# Substitutions in a minibinder against a bacterial GYD domain-containing protein

The target was a bacterial GYD domain-containing protein, or possibly one domain of it. Its binding site combined helical surface and adjoining loops, with hydrophobic side chains bordered by polar and charged ones.

Target sequence: MATYIILSKLGPHAFETPDGLKGIATLVREKLRKECPKATWVQSYGCMGSYDVVDIVESDDPQQIEKAVMIIRALGRSTTETLLATPWDEFLKAL

Starting binder, 94 residues: HNRPRLSRREVFELARGKIREYAERYRDDPEVREALEEVREVAERALEEPESEDALLDLAVAIREAEARQDSERRQAVFAGLFQDFAELVDRIN

Modelled complex:
């Protein structure tokens, strides 16, 4: 089981209104649920700053993360950066 | 914001109405009209089985694909707007 952090920026024409953004989020979430059943969304955050959305995702299958990223980019009109993450205490213990 | 809730059938009926509105507005642009017709066909299939697990996603994907195929930012913006209109309807589903 591995943890991934998906950092997303909404594109310039991703949405026009708050209600539209909510609808887009619904569509993306449904697509992810259908296409990425081996990935678990642990938490998602709306962010201020360089990124707009941060998703914490767990999976044993990196291809689930690759597919999720492509769905977010294509359907959500977003750009992404994805980090493989280990809890800090676990990271230190393995040194 | 408190908006009336919609059934999936109502969402697709309203989406078809939006597509028709866009088709009239852009009737003099053959490439936009052709892509809108493809999107309309997907909306009609969704209306045949509105509770199908795939119906919402098929239409969403069809609009995004139509957007990506356009050869200019102006034409792409047409379909981005249509997607926005559809997304607002999706947010209203019960």
């Amino acid at each position: 089981m591995a943890t991934y952090i998906i950092l997303s920026k909404l594109g310039p024409h991703a949405f026009e209104t708050p209600d539209g953004l909510k609808g887009i989020a619904t569509l993306v979430r449904e697509k992810l649920r259908k296409e990425c059943p081996k990935a678990t969304w642990v938490q998602s955050y709306g962010c201020m700053g360089s990124y707009d959305v941060v998703d914490i995702v767990e999976s044993d299958d990196p291809q689930q993360i690759e597919k999720a990223v492509m769905i977010i980019r294509a359907l959500g009109r977003s750009t992404t950066e994805t980090l493989l993450a280990t809890p800090w205490d676990e990271f230190l213990k393995a040194l | 914001h408190n908006r009336p809730r919609l059934s999936r059938r109502e969402v697709f009926e309203l989406a078809r109405g939006k597509i028709r509105e866009y088709a009239e507005r852009y009737r003099d642009d053959p490439e936009v009209r052709e892509a809108l017709e493809e999107v309309r066909e997907v909306a009609e299939r969704a209306l045949e089985e509105p509770e199908s697990e795939d119906a919402l996603l098929d239409l969403a994907v069809a609009i995004r694909e139509a957007e990506a195929r356009q050869d200019s930012e102006r034409r792409q913006a047409v379909f981005a707007g249509l997607f926005q209109d559809f997304a607002e309807l999706v947010d209203r589903i019960n």

The binder engaged the site mainly through its third and fourth helices. Each trial modified the baseline, meaning the best design up to that point, and was compared with it. All structures and outcomes were computed predictions, untested by experiment.

## Trial 1: E67Y

Binder Glu67, in helix 3, formed a salt bridge with Arg77 in a target loop. The E67Y variant was predicted to bind far less strongly than the baseline. No reliable pose emerged, possibly because a bulky, neutral ring could not replace the charge pairing.

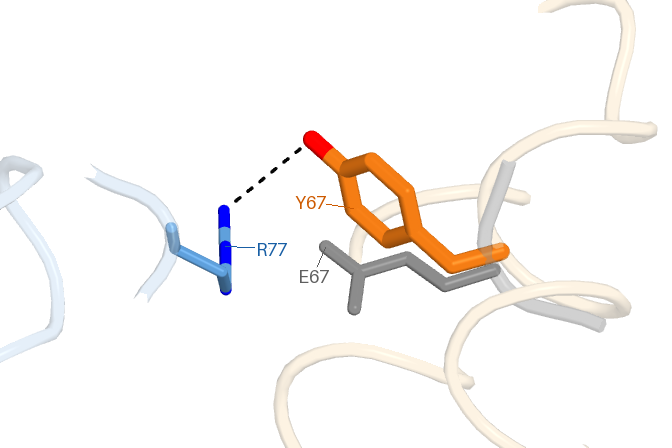
E67Y near target Arg77, with the old side chain in gray, the new one in orange and target residues in blue. Dashes in these pictures mark polar contacts in a single prediction; the discussion ignores those that don't recur across predictions.

## Trial 2: E53D+E67D

Binder loop residue Glu53 formed a salt bridge with target Arg33, as Glu67 did with Arg77. Against the baseline, E53D+E67D won on predicted affinity and was carried forward.

Asp67 kept the Arg77 bridge, while Asp53 exchanged its bridge for a backbone hydrogen bond to target Lys34. Binder Arg64 gained a hydrogen bond to the target Ala14 backbone and Phe83 reached target Leu27, although Gln84 and Ala87 lost packing on target Phe15 and Ile24, respectively. The shorter acids may have let the binder settle more favorably, but their contributions could not be separated.

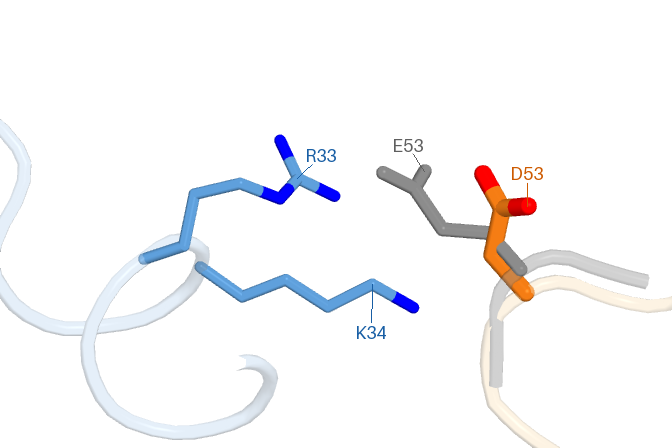
E53D with target Arg33 and Lys34.

## Trial 3: D67Y+A87E

Binder Asp67 paired with target Arg77, and Ala87, in helix 4, lay against target Gly20 and Gly23. The sequence containing D67Y+A87E bound far more loosely in the prediction, and its placement was uncertain. Glycines allow a helix to approach closely, so glutamate may have been too large, but the simultaneous loss of the acid at 67 could have sufficed.

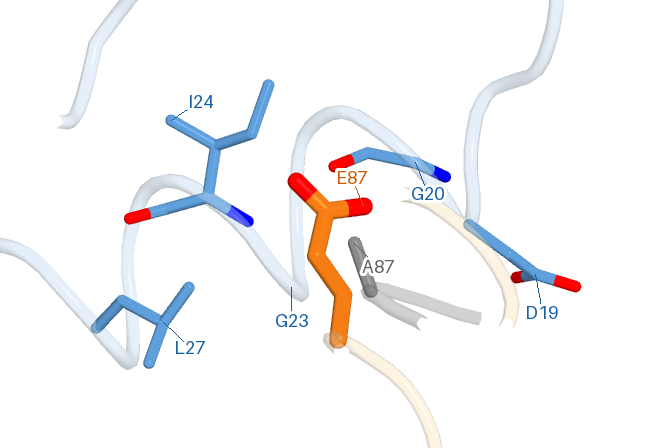
A87E with target Asp19, Gly20, Gly23, Ile24 and Leu27.

## Trial 4: L57F+Q76F

Binder Leu57, in helix 3, rested on target Leu27, Glu30, Lys31 and Lys34, while Gln76, in helix 4, only grazed Arg77. Once L57F+Q76F was introduced, the modelled interaction weakened sharply.

Phe57 packed on target Lys31 and Leu75, and Phe76 on His13 and Arg77. Binder Ala60 lost its packing on target Leu27, Arg64 lost its packing on Leu75, and Asp54 switched its salt bridge from Lys34 to Lys31. One or both rings probably displaced helix 3.

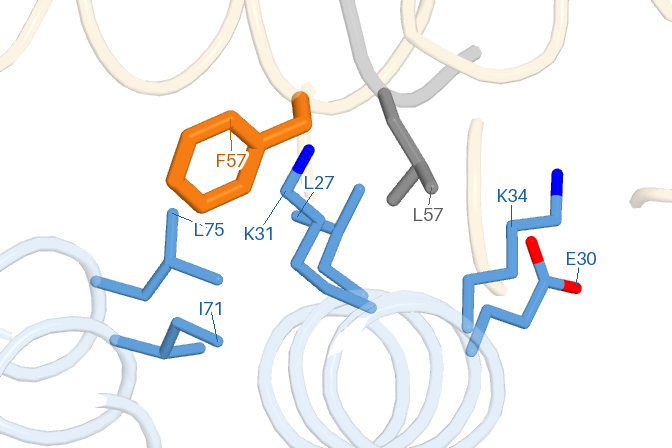
L57F with target Leu27, Glu30, Lys31, Lys34, Ile71 and Leu75.

## Trial 5: D67F

D67F replaced the binder's acidic partner for target Arg77 with a nonpolar ring. What it produced was much weaker predicted binding, without a dependable pose. As with tyrosine, lost charge, added bulk or both were plausible causes.

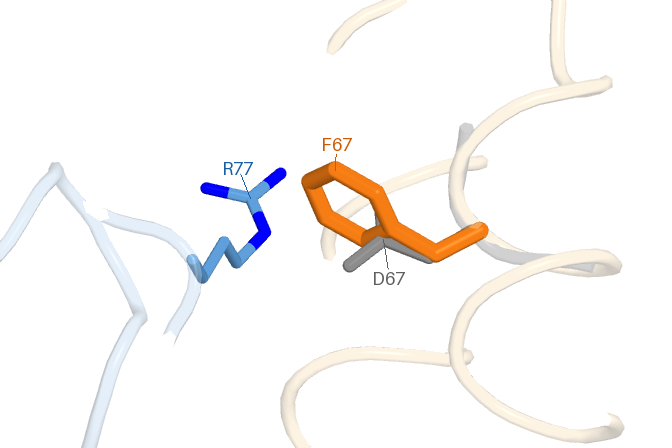
D67F near target Arg77, with the variant laid onto the earlier design's pose.

## Trial 6: D91N+I93L

Binder Asp91, in helix 4, touched target Lys22 and sat near the similarly charged Asp19; loop residue Ile93 made no persistent target contact. When D91N+I93L was introduced, predicted binding was essentially unchanged, and the baseline was retained.

Asn91 packed on Asp19 and Lys22, Leu93 remained uninvolved, and binder Arg3 lost its packing on Asp19. Any repulsion relieved was apparently minor or offset.

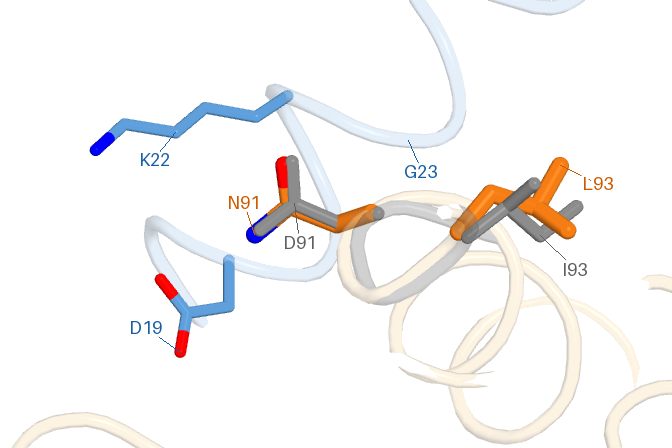
D91N+I93L with target Asp19, Lys22 and Gly23.

## Trial 7: D54N+Q84F

Binder Asp54, in helix 3, formed a salt bridge with target Lys34. Gln84, in helix 4, hydrogen-bonded to target Thr17 and the Glu16 backbone. In the model, the D54N+Q84F variant seemed to bind far less strongly than the baseline.

Asn54 retained a hydrogen bond to Lys34. Phe84 spread across target Ala14, Glu16, Thr17, Gly20 and Ile24, while binder Arg64 lost its bond to Ala14. The broader packing apparently did not repay the lost polar interactions, although either substitution could have been responsible.

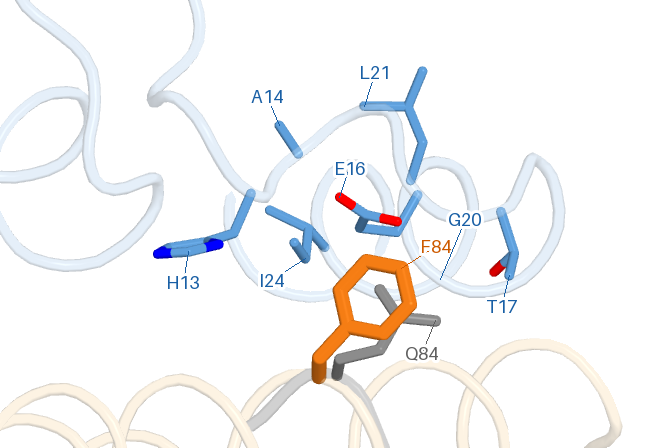
Q84F with target Ala14, Glu16, Thr17, Gly20 and Ile24.

## Trial 8: H1R+D91E

The binder's terminal His1 had no lasting target contact, and Asp91 lay by target Asp19 and Lys22. H1R+D91E tied with the baseline on predicted affinity and was not kept.

Arg1 remained uninvolved and Glu91 packed on Lys22. Binder Arg3 and Val90 lost packing on target Asp19 and Thr26, respectively, suggesting some tolerance at this edge of the interface.

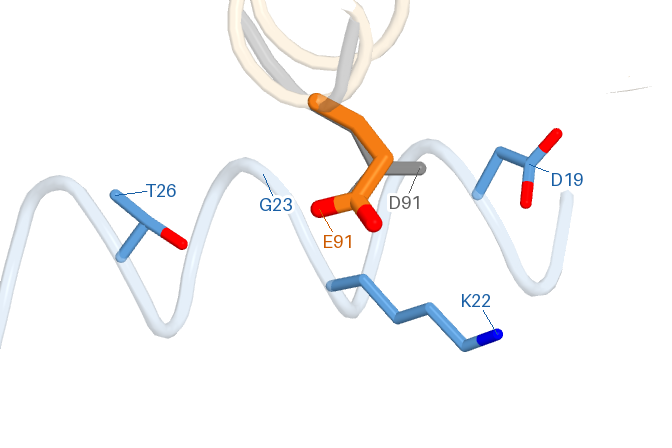
D91E with target Asp19, Lys22, Gly23 and Thr26.

## Trial 9: L56V

Binder Leu56, in helix 3, only brushed target Leu27. The sequence containing L56V was predicted to bind about as tightly, and the baseline stood. Valine made the same marginal contact, so shortening the side chain probably cost little.

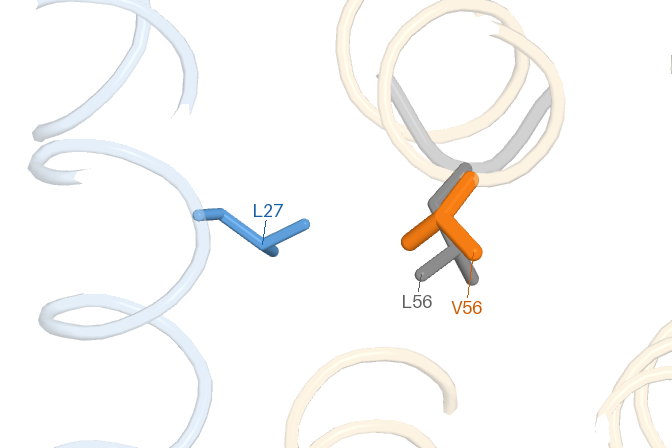
L56V beside target Leu27.

## Trial 10: R64Q+V90Y

Binder Arg64, in helix 3, hydrogen-bonded to the backbones of target Ala14 and Leu75 and packed on Leu75 and Arg77. Val90, in helix 4, rested on target Thr26 and Leu27. Once R64Q+V90Y was introduced, the predicted interaction weakened greatly, leaving no trustworthy pose. Glutamine may have lacked arginine's reach, or tyrosine may have crowded the target helix.

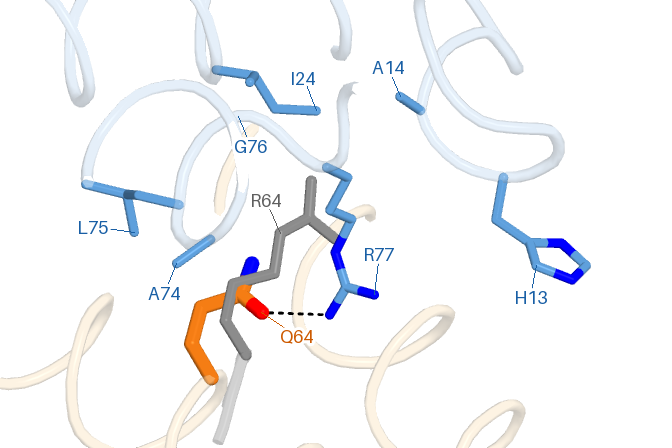
R64Q with target Ala14, Ala74, Leu75, Gly76 and Arg77.

## Trial 11: D91A

D91A reduced binder Asp91, beside target Asp19 and Lys22, to a methyl side chain. It produced weaker predicted binding.

Ala91 still touched both residues. Binder Gln84 and Glu88 gained packing on target Phe15 and Thr17, respectively, but Arg64 lost its bond to Ala14. Arg3 also lost packing on Asp19, as it had without penalty in trials 6 and 8. The local contacts offered no clear explanation.

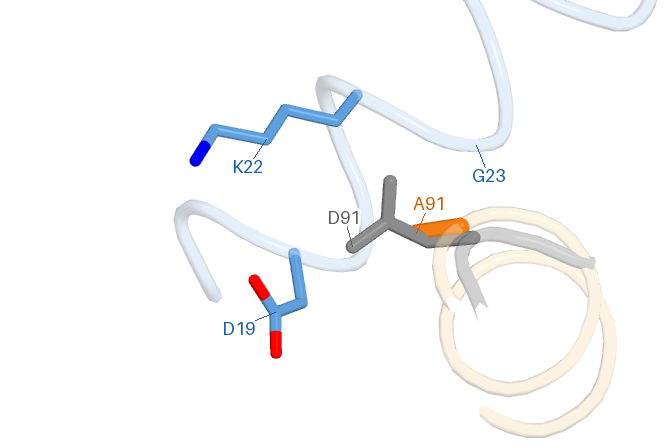
D91A with target Asp19, Lys22 and Gly23.

## Trial 12: D67Y

Binder Asp67, the salt-bridge partner of target Arg77, was replaced by tyrosine alone. With D67Y in the baseline, predicted binding was greatly weakened, and no pose was well defined. This substitution was therefore sufficient for a loss like that in trial 3, leaving the effect of A87E unknown.

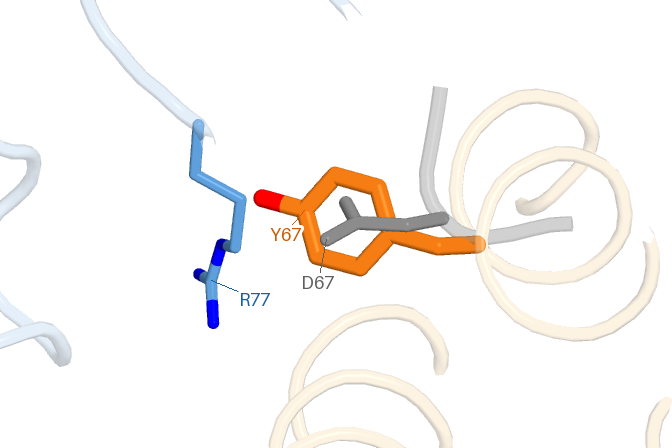
D67Y near target Arg77.

## Trial 13: Q84N

Binder Gln84 packed on target Glu16 and hydrogen-bonded to its backbone and to Thr17. The Q84N variant appeared, by prediction, to bind more strongly and became the baseline.

Asn84 preserved these interactions and added a bond to the Thr17 backbone. Binder Glu73 gained a hydrogen bond to target His13, and Glu88 packed on Thr17. The shorter amide probably fitted the loop backbone better and let helix 4 sit closer.

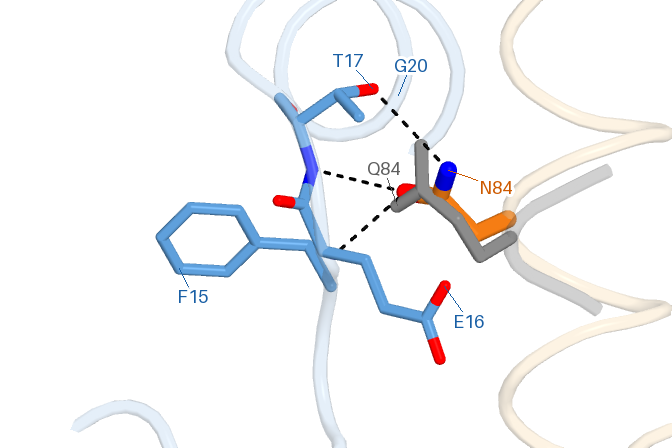
Q84N with target Phe15, Glu16, Thr17 and Gly20.

## Trial 14: R64F

Binder Arg64 linked the backbones of target Ala14 and Leu75, despite lying near the positively charged Arg77. Against the baseline, R64F lost heavily on predicted affinity.

Phe64 packed only on target Ala74. Binder Glu73 and Ala80 lost contact with target His13, and Phe83 with Leu27, although Asp53 gained a salt bridge to Lys34. Arginine's backbone hydrogen bonds probably outweighed any repulsion from Arg77.

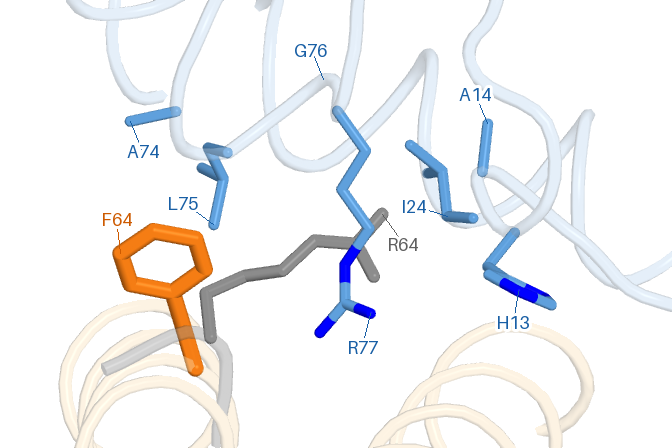
R64F with target Ala14, Ala74, Leu75 and Arg77.

## Trial 15: R64Y

R64Y placed a hydroxyl-bearing ring where binder Arg64 bonded to target Ala14 and Leu75. The resulting sequence was predicted to bind far more loosely.

Like phenylalanine, Tyr64 touched only target Ala74, and the same His13 and Leu27 contacts disappeared. A hydroxyl on a rigid ring apparently could not replace a guanidinium group on a long, flexible chain.

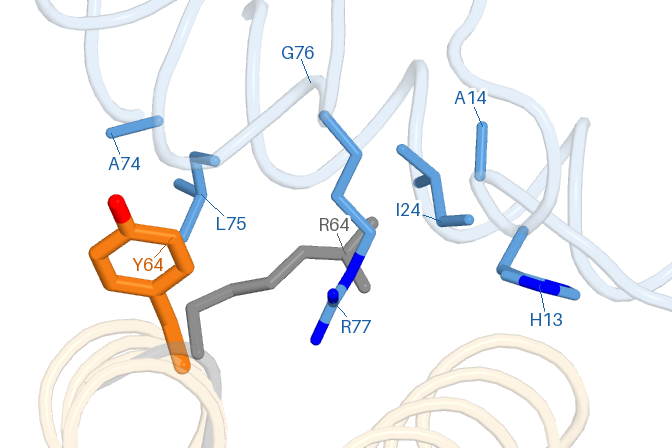
R64Y with target Ala14, Ala74, Leu75 and Arg77.

## Trial 16: D91Y

D91Y placed an aromatic ring where binder Asp91 bordered target Asp19 and Lys22. Once it was introduced, the modelled interaction persisted at about the same strength, and the baseline was retained.

Tyr91 packed on both residues, while binder Arg3 again lost packing on Asp19. This edge position presumably had room for bulk but gained little from it.

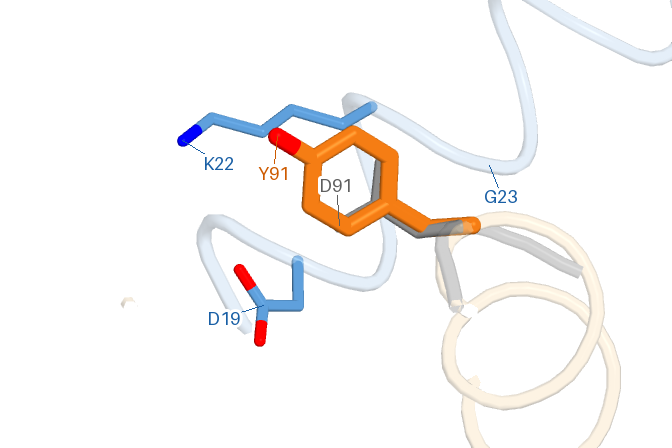
D91Y with target Asp19, Lys22 and Gly23.

## Final design and interface preferences

The best design, from trial 13, carried E53D+E67D+Q84N. It had a confidently modelled interface and was predicted to bind far more strongly than the starting binder.

Final sequence: HNRPRLSRREVFELARGKIREYAERYRDDPEVREALEEVREVAERALEEPESDDALLDLAVAIREADARQDSERRQAVFAGLFNDFAELVDRIN

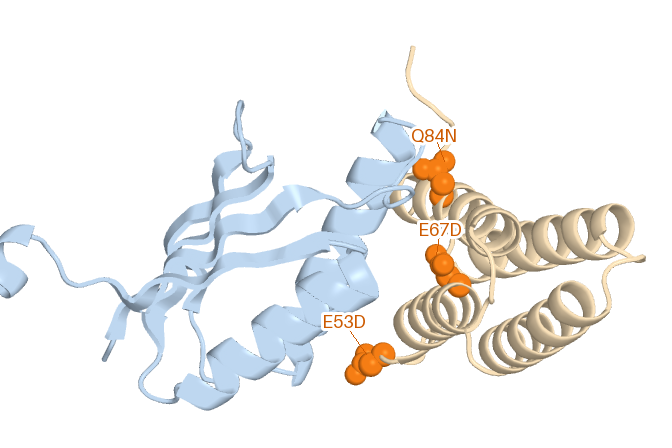
The whole final complex, with the target in pale blue, the binder in pale orange and the side chains differing from the start as orange spheres.

The predictions favored an acid at binder position 67 facing target Arg77, arginine at 64 reaching the Ala14 and Leu75 backbones, and a short amide at 84 against Glu16 and Thr17. Aromatic rings at 64 or 67 were strongly disfavored.

Binder Leu57, Ala60, Phe83, Phe86 and Val90 supplied hydrophobic packing around target Leu27, with Ala87 against Gly20 and Gly23, and Asp54 paired with Lys34. Enlarging 57, 76, 84, 87 or 90, or neutralizing 54, accompanied large predicted losses, but only in paired substitutions, so these cautions remained provisional. Positions 1, 56 and 93 tolerated the changes tried, and 91 accepted each replacement except alanine. Overall, the predictions favored closely fitted polar groups around a compact hydrophobic center over added aromatic bulk.